# Side-chain preferences of a minibinder against a Micrococcales glutaredoxin domain protein

The starting design is a 76-residue minibinder that lays two helices against a largely helical surface of a glutaredoxin domain-containing protein from Micrococcales.

Target sequence: MTPPTTMLDIPRTAHAEPEITIYGPEQCPNCEKAMGLFDRNKIAYTKITIEPGDKDHRYITEELGYTAAPVIVLTFTSGANPHTVHWGGHRMDMLMATKSLVANIRAAAEAETADEAVPVSA

Starting binder sequence: LSLAFKLFLKKKFRREWRKMLKTFLEEARYSYKDGEMKEEFKRGLKELQKNWFRVELWDNGVSESDYEDLRKFIFN

Predicted starting complex, target first:
Amino acid sequence: MTPPTTMLDIPRTAHAEPEITIYGPEQCPNCEKAMGLFDRNKIAYTKITIEPGDKDHRYITEELGYTAAPVIVLTFTSGANPHTVHWGGHRMDMLMATKSLVANIRAAAEAETADEAVPVSA
Amino acid sequence: LSLAFKLFLKKKFRREWRKMLKTFLEEARYSYKDGEMKEEFKRGLKELQKNWFRVELWDNGVSESDYEDLRKFIFN
Repeated sequence: MTPPTTMLDIPRTAHAEPEITIYGPEQCPNCEKAMGLFDRNKIAYTKITIEPGDKDHRYITEELGYTAAPVIVLTFTSGANPHTVHWGGHRMDMLMATKSLVANIRAAAEAETADEAVPVSA
Repeated sequence: LSLAFKLFLKKKFRREWRKMLKTFLEEARYSYKDGEMKEEFKRGLKELQKNWFRVELWDNGVSESDYEDLRKFIFN
């Protein structure tokens, strides 16, 4: 059993936005809340629709140890040492931490291009 | 911790928390519609502030033993 994930596990800055994977069944209201938050903030993610017993369902239940959708995995490749942060269930605190991280990354990139007087790409 | 450092953190954290709270409220409109999830909203906000505050103190090198005293100093 892994320790409970908290906002401390999400870095405040990074060189690149994390890859985001959302695991959940086809009908998943809390998955829709997470995807909606990411969509409203133009944050890219991959939704993997799971069905009982498939390999992805076994991954999140047996390897990661979660029983409640959505299961969200952030993959960080900053510094060439990839690691993941993951959680299960509707975790608004984790979604907000993710949003804040992405905003910080984009703000840093915008500041760099402002020195060059070039608009930041969206 | 010196008083000057604590005052610096207070000014910084109150401004940053206000931004985070504003953003949370904007997103909460989509997650906690119709008041039927009122208790989940309250729990989410409390968890957000608690966890956010720990992250900010960690980022500024504050020992966990000082967290509660600083929370009171910063947020009354």

On the binder's first helix, Thr23 and Phe24 rest against target Met96, while Glu27 lies among target Leu37, Arg40, Asn41 and Lys99. On the second, Leu48 and Asn51 meet target Met7 and Asp93, and Arg54, Val55, Trp58 and Asp59 cover the region around target Leu8 and Arg12.

All complexes here are computed models, and every outcome is predicted from them rather than measured. Each mutant is compared with the reference, the best design up to that point.

## 1. F24M

With F24M, the modelled interface deteriorates. Binder Phe24 nestles against target Met92 and Met96, whereas the mutant cannot be placed reliably on the target. Methionine is also hydrophobic, so the loss suggests that these flexible target side chains are better served by a broad, rigid ring.

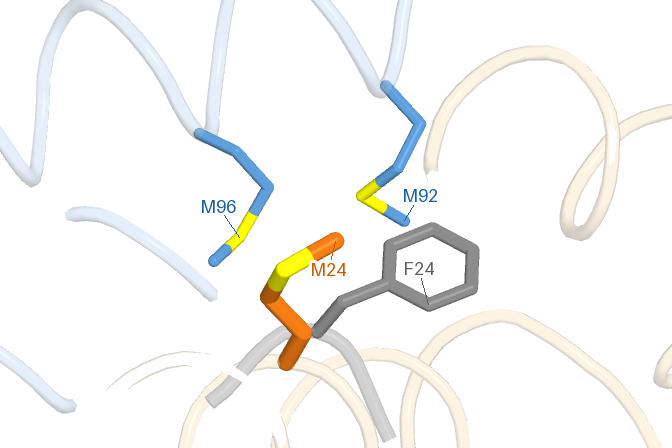
F24M beside target Met92 and Met96, with the old side chain in gray, the new one in orange and target residues in blue. Here and below, any dashes link polar atoms that lie close in one sampled model; only those that persist from model to model count as bonds in the text.

## 2. D59V

D59V leaves the modelled interface about as good as before. Binder Asp59 leans on target Arg12 and forms a salt bridge with it, while valine only grazes it. An unfavorable approach between binder Glu47 and target Asp93 also disappears. Either these changes offset each other or the bridge contributes little. The reference keeps Asp59.

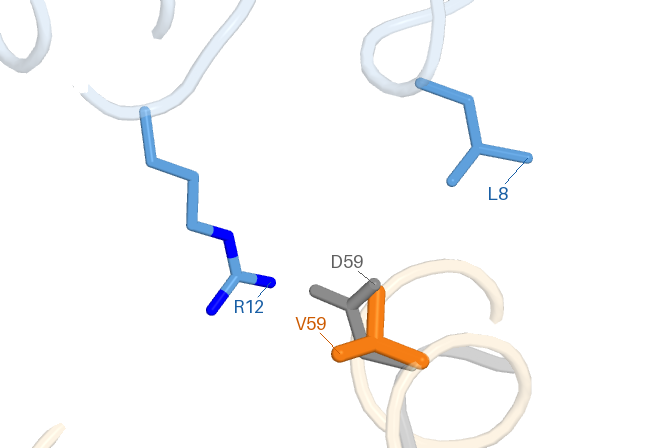
D59V near target Leu8 and Arg12, with the old binder laid onto the new pose.

## 3. Y30N/R54N

The Y30N/R54N mutant is less likely to bind, by the model. In the reference, binder Tyr30 lies against target Arg40, and binder Arg54 against target Leu8. The mutant has no dependable pose. Asparagine may be too short and polar to replace these surfaces, although the effects of the substitutions cannot be separated.

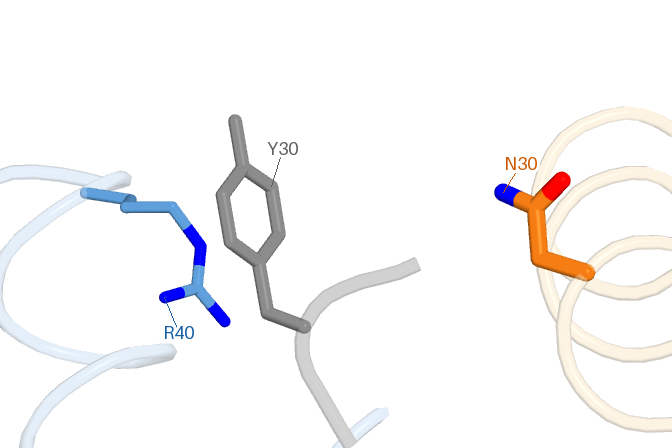
Y30N beside target Arg40, with the mutant laid onto the earlier design's pose.

## 4. D59E

D59E makes no appreciable difference to predicted binding. Glutamate preserves the salt bridge to target Arg12 but gives up the packing that aspartate makes there. This end of the second helix appears to accept a longer acid without profiting from it, and the starting design remains the reference.

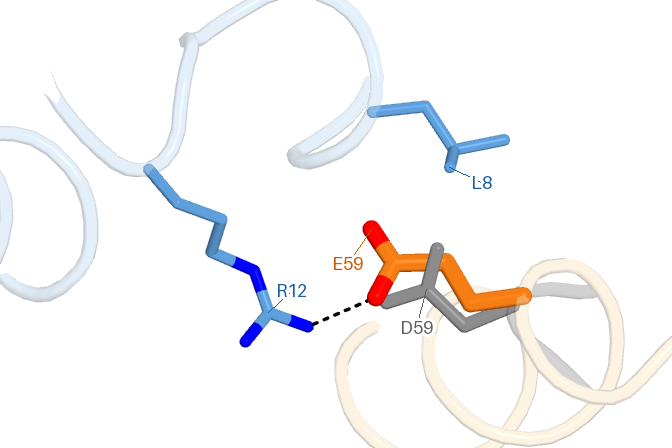
D59E near target Leu8 and Arg12, with the old binder superposed on the new pose.

## 5. T23S

The modelled interface improves greatly with T23S. Binder Thr23 packs against target Met96 and Lys99, whereas serine hydrogen-bonds to Lys99. Binder Glu26 gains a salt bridge to that lysine, binder Glu27 now packs against it, and binder Glu47 no longer sits close to the like charge of target Asp93.

Serine keeps threonine's hydroxyl but lacks its methyl group, which plausibly lets the lysine settle among polar partners. T23S is carried forward in the new reference.

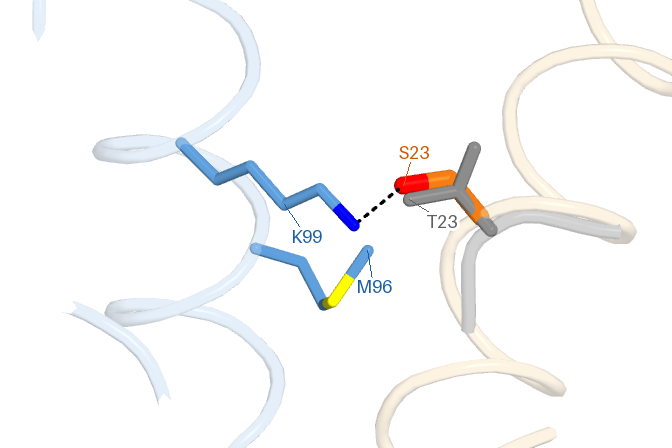
T23S with target Met96 and Lys99.

## 6. M20E/W52F

Combining M20E and W52F makes binding less likely, by the model. Binder Met20 packs against target Met96, but glutamate only brushes Met96 and Ser100. At binder position 52, either ring hardly reaches target Met7. Contacts form at target Lys33, while binder Glu26 loses target Lys99 and binder Leu48 loses Met7. Placing a charge beside hydrophobic Met96 may be the cost, but W52F could contribute.

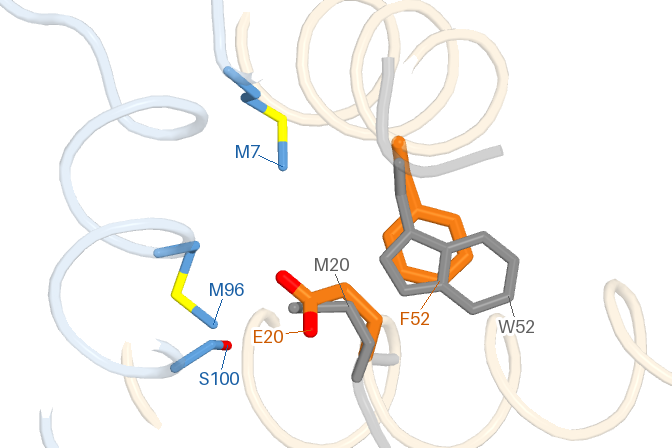
M20E/W52F with target Met7, Met96 and Ser100.

## 7. V55W

V55W is about as likely to bind as the reference, by the model. Tryptophan retains valine's packing against target Met7, Leu8 and Arg12, reaches Ala97 and Ser100, and hydrogen-bonds to the backbone of Met7 and Ile10. Among the changes elsewhere, binder Leu48 loses target Met96 and binder Glu26 loses target Lys99. The large ring seems to trade contacts without net benefit, and it is not kept.

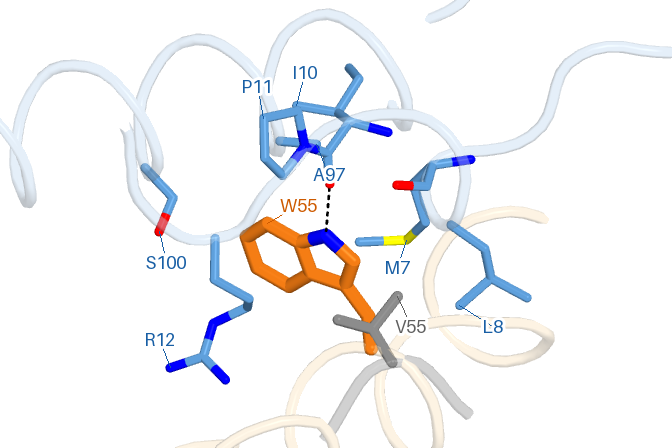
V55W among target Met7, Leu8, Ile10, Arg12, Ala97 and Ser100.

## 8. E27H

E27H causes the modelled interface to deteriorate sharply. Binder Glu27 forms salt bridges with target Arg40 and Lys99, hydrogen-bonds to Asn41, and packs against Leu37, Met96 and Lys99. With histidine, no trustworthy pose emerges. A mostly neutral ring presumably cannot stand in for a carboxylate held between positive charges.

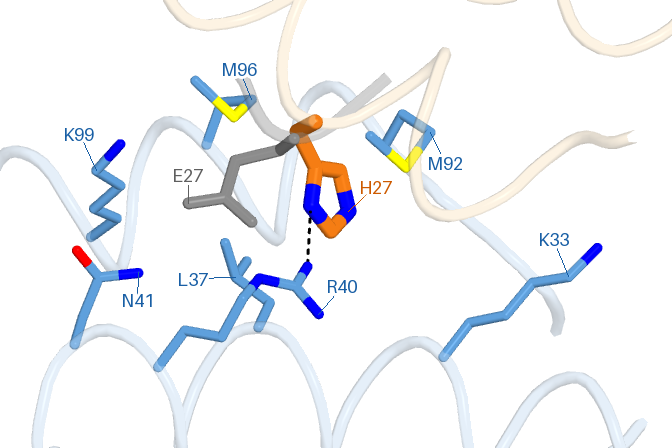
E27H amid target Leu37, Arg40, Asn41, Met96 and Lys99.

## 9. A28V/L48Y

By the model, A28V/L48Y is far less likely to bind. The local contacts do not explain this: binder position 28 still only skims target Met92, and Tyr48 meets target Met7, Asp93 and Met96 as leucine does. However, binder Glu26 and Glu27 lose contacts with target Lys99, and binder Ser31 loses its backbone hydrogen bond to target Lys33. Added bulk at either site may disturb the seating of the first helix.

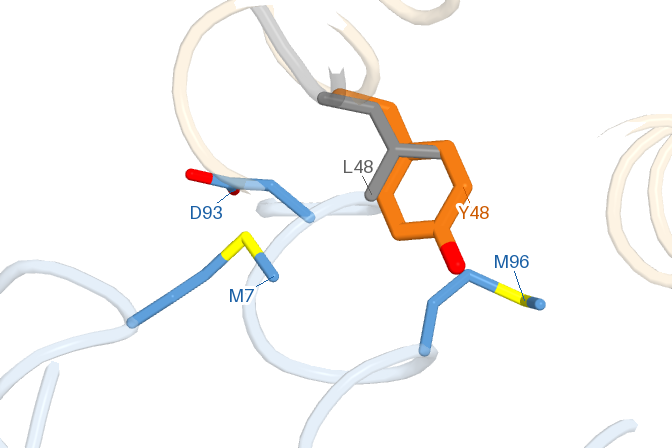
L48Y with target Met7, Asp93 and Met96.

## 10. Y30R

The modelled interface deteriorates under Y30R. Arginine packs against target Arg40 as tyrosine does, but brings a positive charge next to another. Binder Ser31 and Tyr32 gain contacts, while binder Met20 loses target Met96 and binder Glu26 loses target Lys99. Together with Y30N/R54N, this is consistent with a preference for a large, uncharged side chain here.

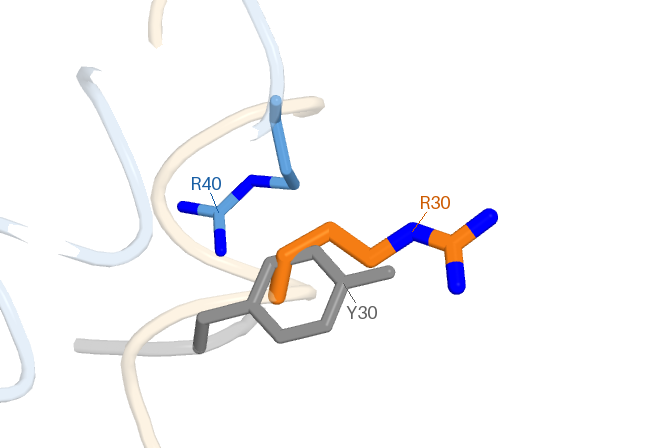
Y30R beside target Arg40.

## 11. G44Q

G44Q is more likely to bind, by the model. Binder Gly44 makes no lasting contact with the target, whereas glutamine packs against target His90 and Met92 and hydrogen-bonds to their backbone. Binder Tyr32 also gains a hydrogen bond to His90, and binder Trp52 settles against target Met7, although the bridge from binder Glu26 to target Lys99 is lost.

Glutamine seems to span an empty gap and offer its amide to accessible backbone groups. Replacing glycine may also steady the helix. The reference now carries T23S/G44Q.

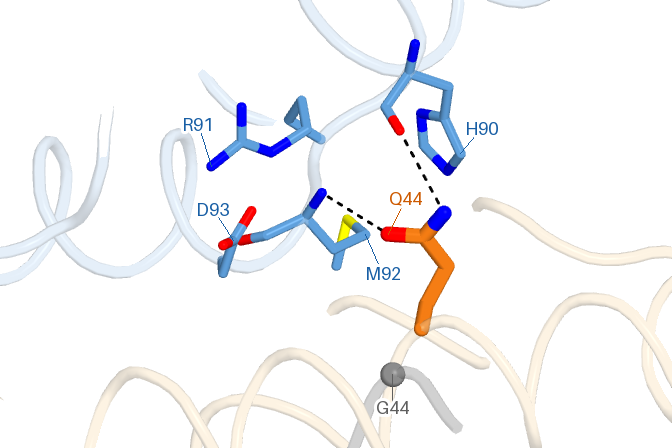
G44Q with target His90, Arg91, Met92 and Asp93.

## 12. E27M/V55Y

With E27M/V55Y, the modelled interface deteriorates severely, and the binder's placement becomes uncertain. Methionine cannot reproduce the salt bridges from binder Glu27 to target Arg40 and Lys99, while tyrosine adds bulk where binder Val55 meets target Met7, Leu8 and Arg12. Since V55W is tolerated and E27H is not, the missing carboxylate is the likelier cause, though this mutant does not isolate it.

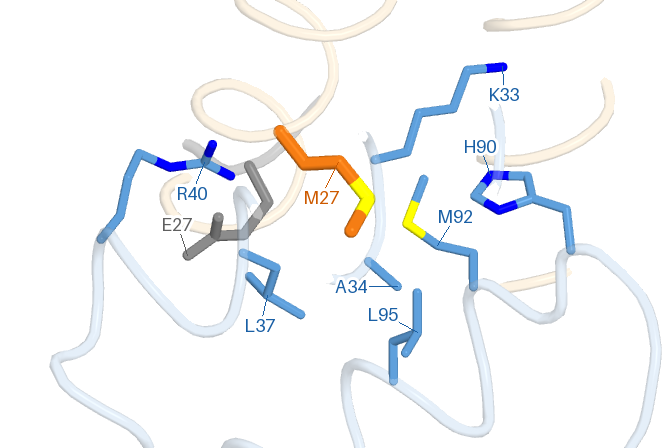
E27M with target Lys33, Leu37, Arg40, His90 and Met92.

## 13. E56Q

E56Q lowers the likelihood of binding, by the model. In this reference, binder Glu56 forms a salt bridge with target Arg12; glutamine instead lies at the fringe of target Ser100 and Asn104. The pose shifts, and despite new contacts at target His90 and Met92, binder Glu27 loses its hydrogen bond to target Asn41 and its bridge to Lys99. The penalty may owe as much to this displacement as to the local loss of charge.

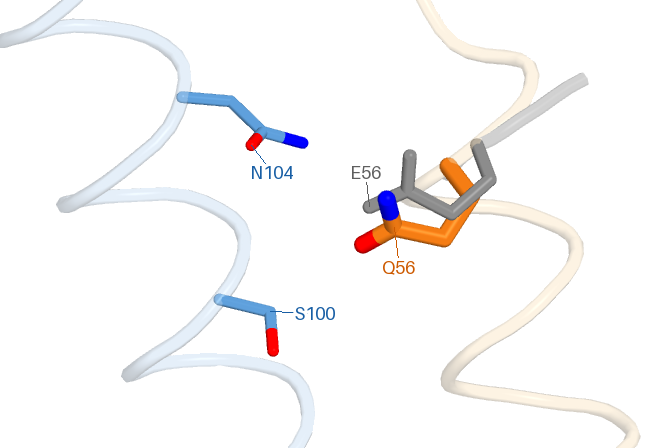
E56Q near target Ser100 and Asn104, with the old binder laid onto the new pose.

## 14. S31M/M37E

S31M/M37E improves the modelled interface. Where binder Ser31 packs only against target Lys33, methionine also reaches target Leu37 and Met92. Binder position 37, previously without a stable partner, now forms a salt bridge to Lys33. Binder Glu27 gives up its packing against target Met96.

Wider hydrophobic cover and a complementary charge are both plausible benefits, and neither can be credited alone. Both substitutions join the reference.

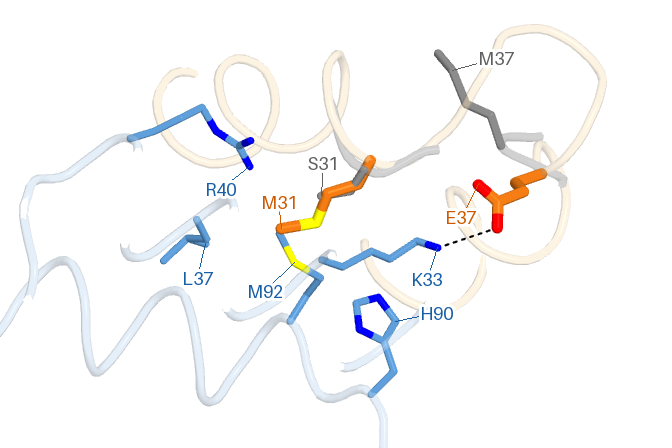
S31M/M37E with target Lys33, Leu37, Arg40, His90 and Met92.

## 15. E27L/W52L

The E27L/W52L mutant is much less likely to bind, by the model, and yields no convincing complex. Leucine cannot supply the polar bonds that binder Glu27 makes with target Arg40, Asn41 and Lys99. W52L also removes a ring that rests on target Met7. Either may matter, but the result fits the pattern of the other Glu27 replacements.

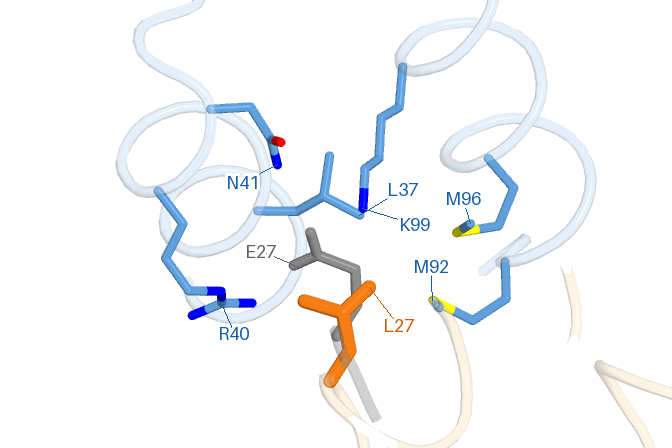
E27L among target Leu37, Arg40, Asn41 and Lys99, with the mutant laid onto the earlier design's pose.

## 16. E56N/D59E

The modelled interface holds level with E56N/D59E. Binder Glu56 has no persistent contact in this reference, and asparagine scarcely reaches target Arg12, while Glu59 maintains aspartate's salt bridge to that arginine. The contrast with E56Q suggests that the charge at position 56 matters mainly when the pose engages it. Neither substitution is retained.

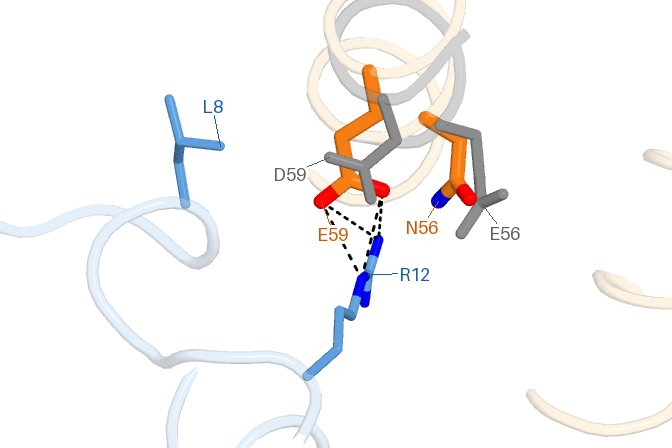
E56N/D59E near target Leu8 and Arg12.

## 17. V55A

V55A leaves the predicted likelihood of binding essentially unchanged. Binder Val55 touches target Met7 and Leu8, and alanine keeps only Leu8. With both alanine and tryptophan tolerated, side-chain size appears to count for little at this position. Valine stays in the reference.

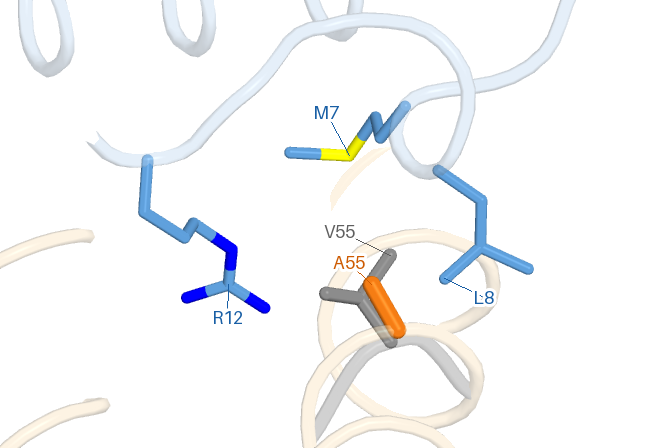
V55A with target Met7, Leu8 and Arg12.

## 18. D59E

Made alone in the present reference, D59E again neither improves nor weakens the modelled interface appreciably. The salt bridge from binder Asp59 to target Arg12 gives way to glancing contact with target Leu8 and Arg12. As with D59V, this suggests that the bridge is dispensable. The reference is unchanged.

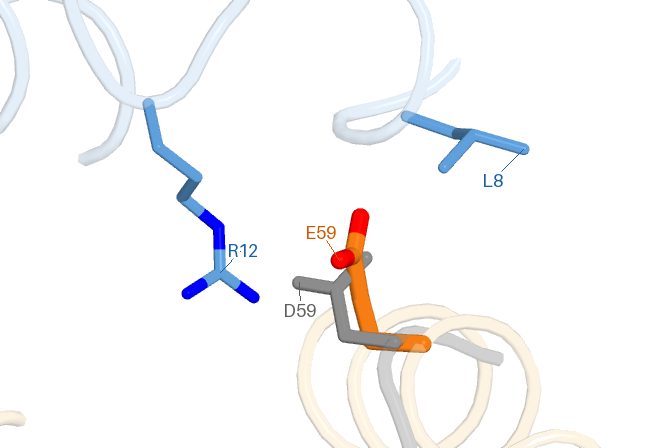
D59E beside target Leu8 and Arg12.

## The resulting design and the target's preferences

The best design overall is T23S/S31M/M37E/G44Q, which is far more likely to bind than the starting design, by the model.

Final binder sequence: LSLAFKLFLKKKFRREWRKMLKSFLEEARYMYKDGEEKEEFKRQLKELQKNWFRVELWDNGVSESDYEDLRKFIFN

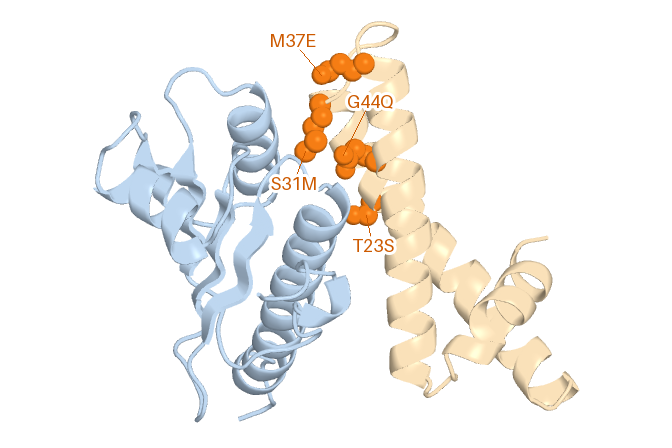
The whole final complex, with the target in pale blue, the binder in pale orange and the side chains that differ from the start as orange spheres.

On the binder's first helix, the predictions most clearly favor glutamate at position 27, between target Arg40, Asn41 and Lys99, and a small hydroxyl side chain, serine, at position 23 beside Lys99. They also favor aromatic Phe24 against target Met92 and Met96, and Tyr30 against target Arg40. Binder Met20 and Met31 extend the hydrophobic cover, though each is tested only in a double mutant.

On the second helix, the predictions favor glutamine at position 44, reaching the backbone of target His90 and Met92, and, in company with Met31, an acid at position 37 facing target Lys33. Binder Leu48 and Trp52 pack against target Met7, while binder positions 55 and 59 tolerate varied side chains.

The changes to avoid, by the model, are replacing binder Glu27 above all, removing the ring at position 24, and putting a positive charge at position 30. Added bulk at positions 28 and 48 together, a charge at position 20 alongside W52F, and neutralizing Glu56 where it pairs with target Arg12 are also disfavored.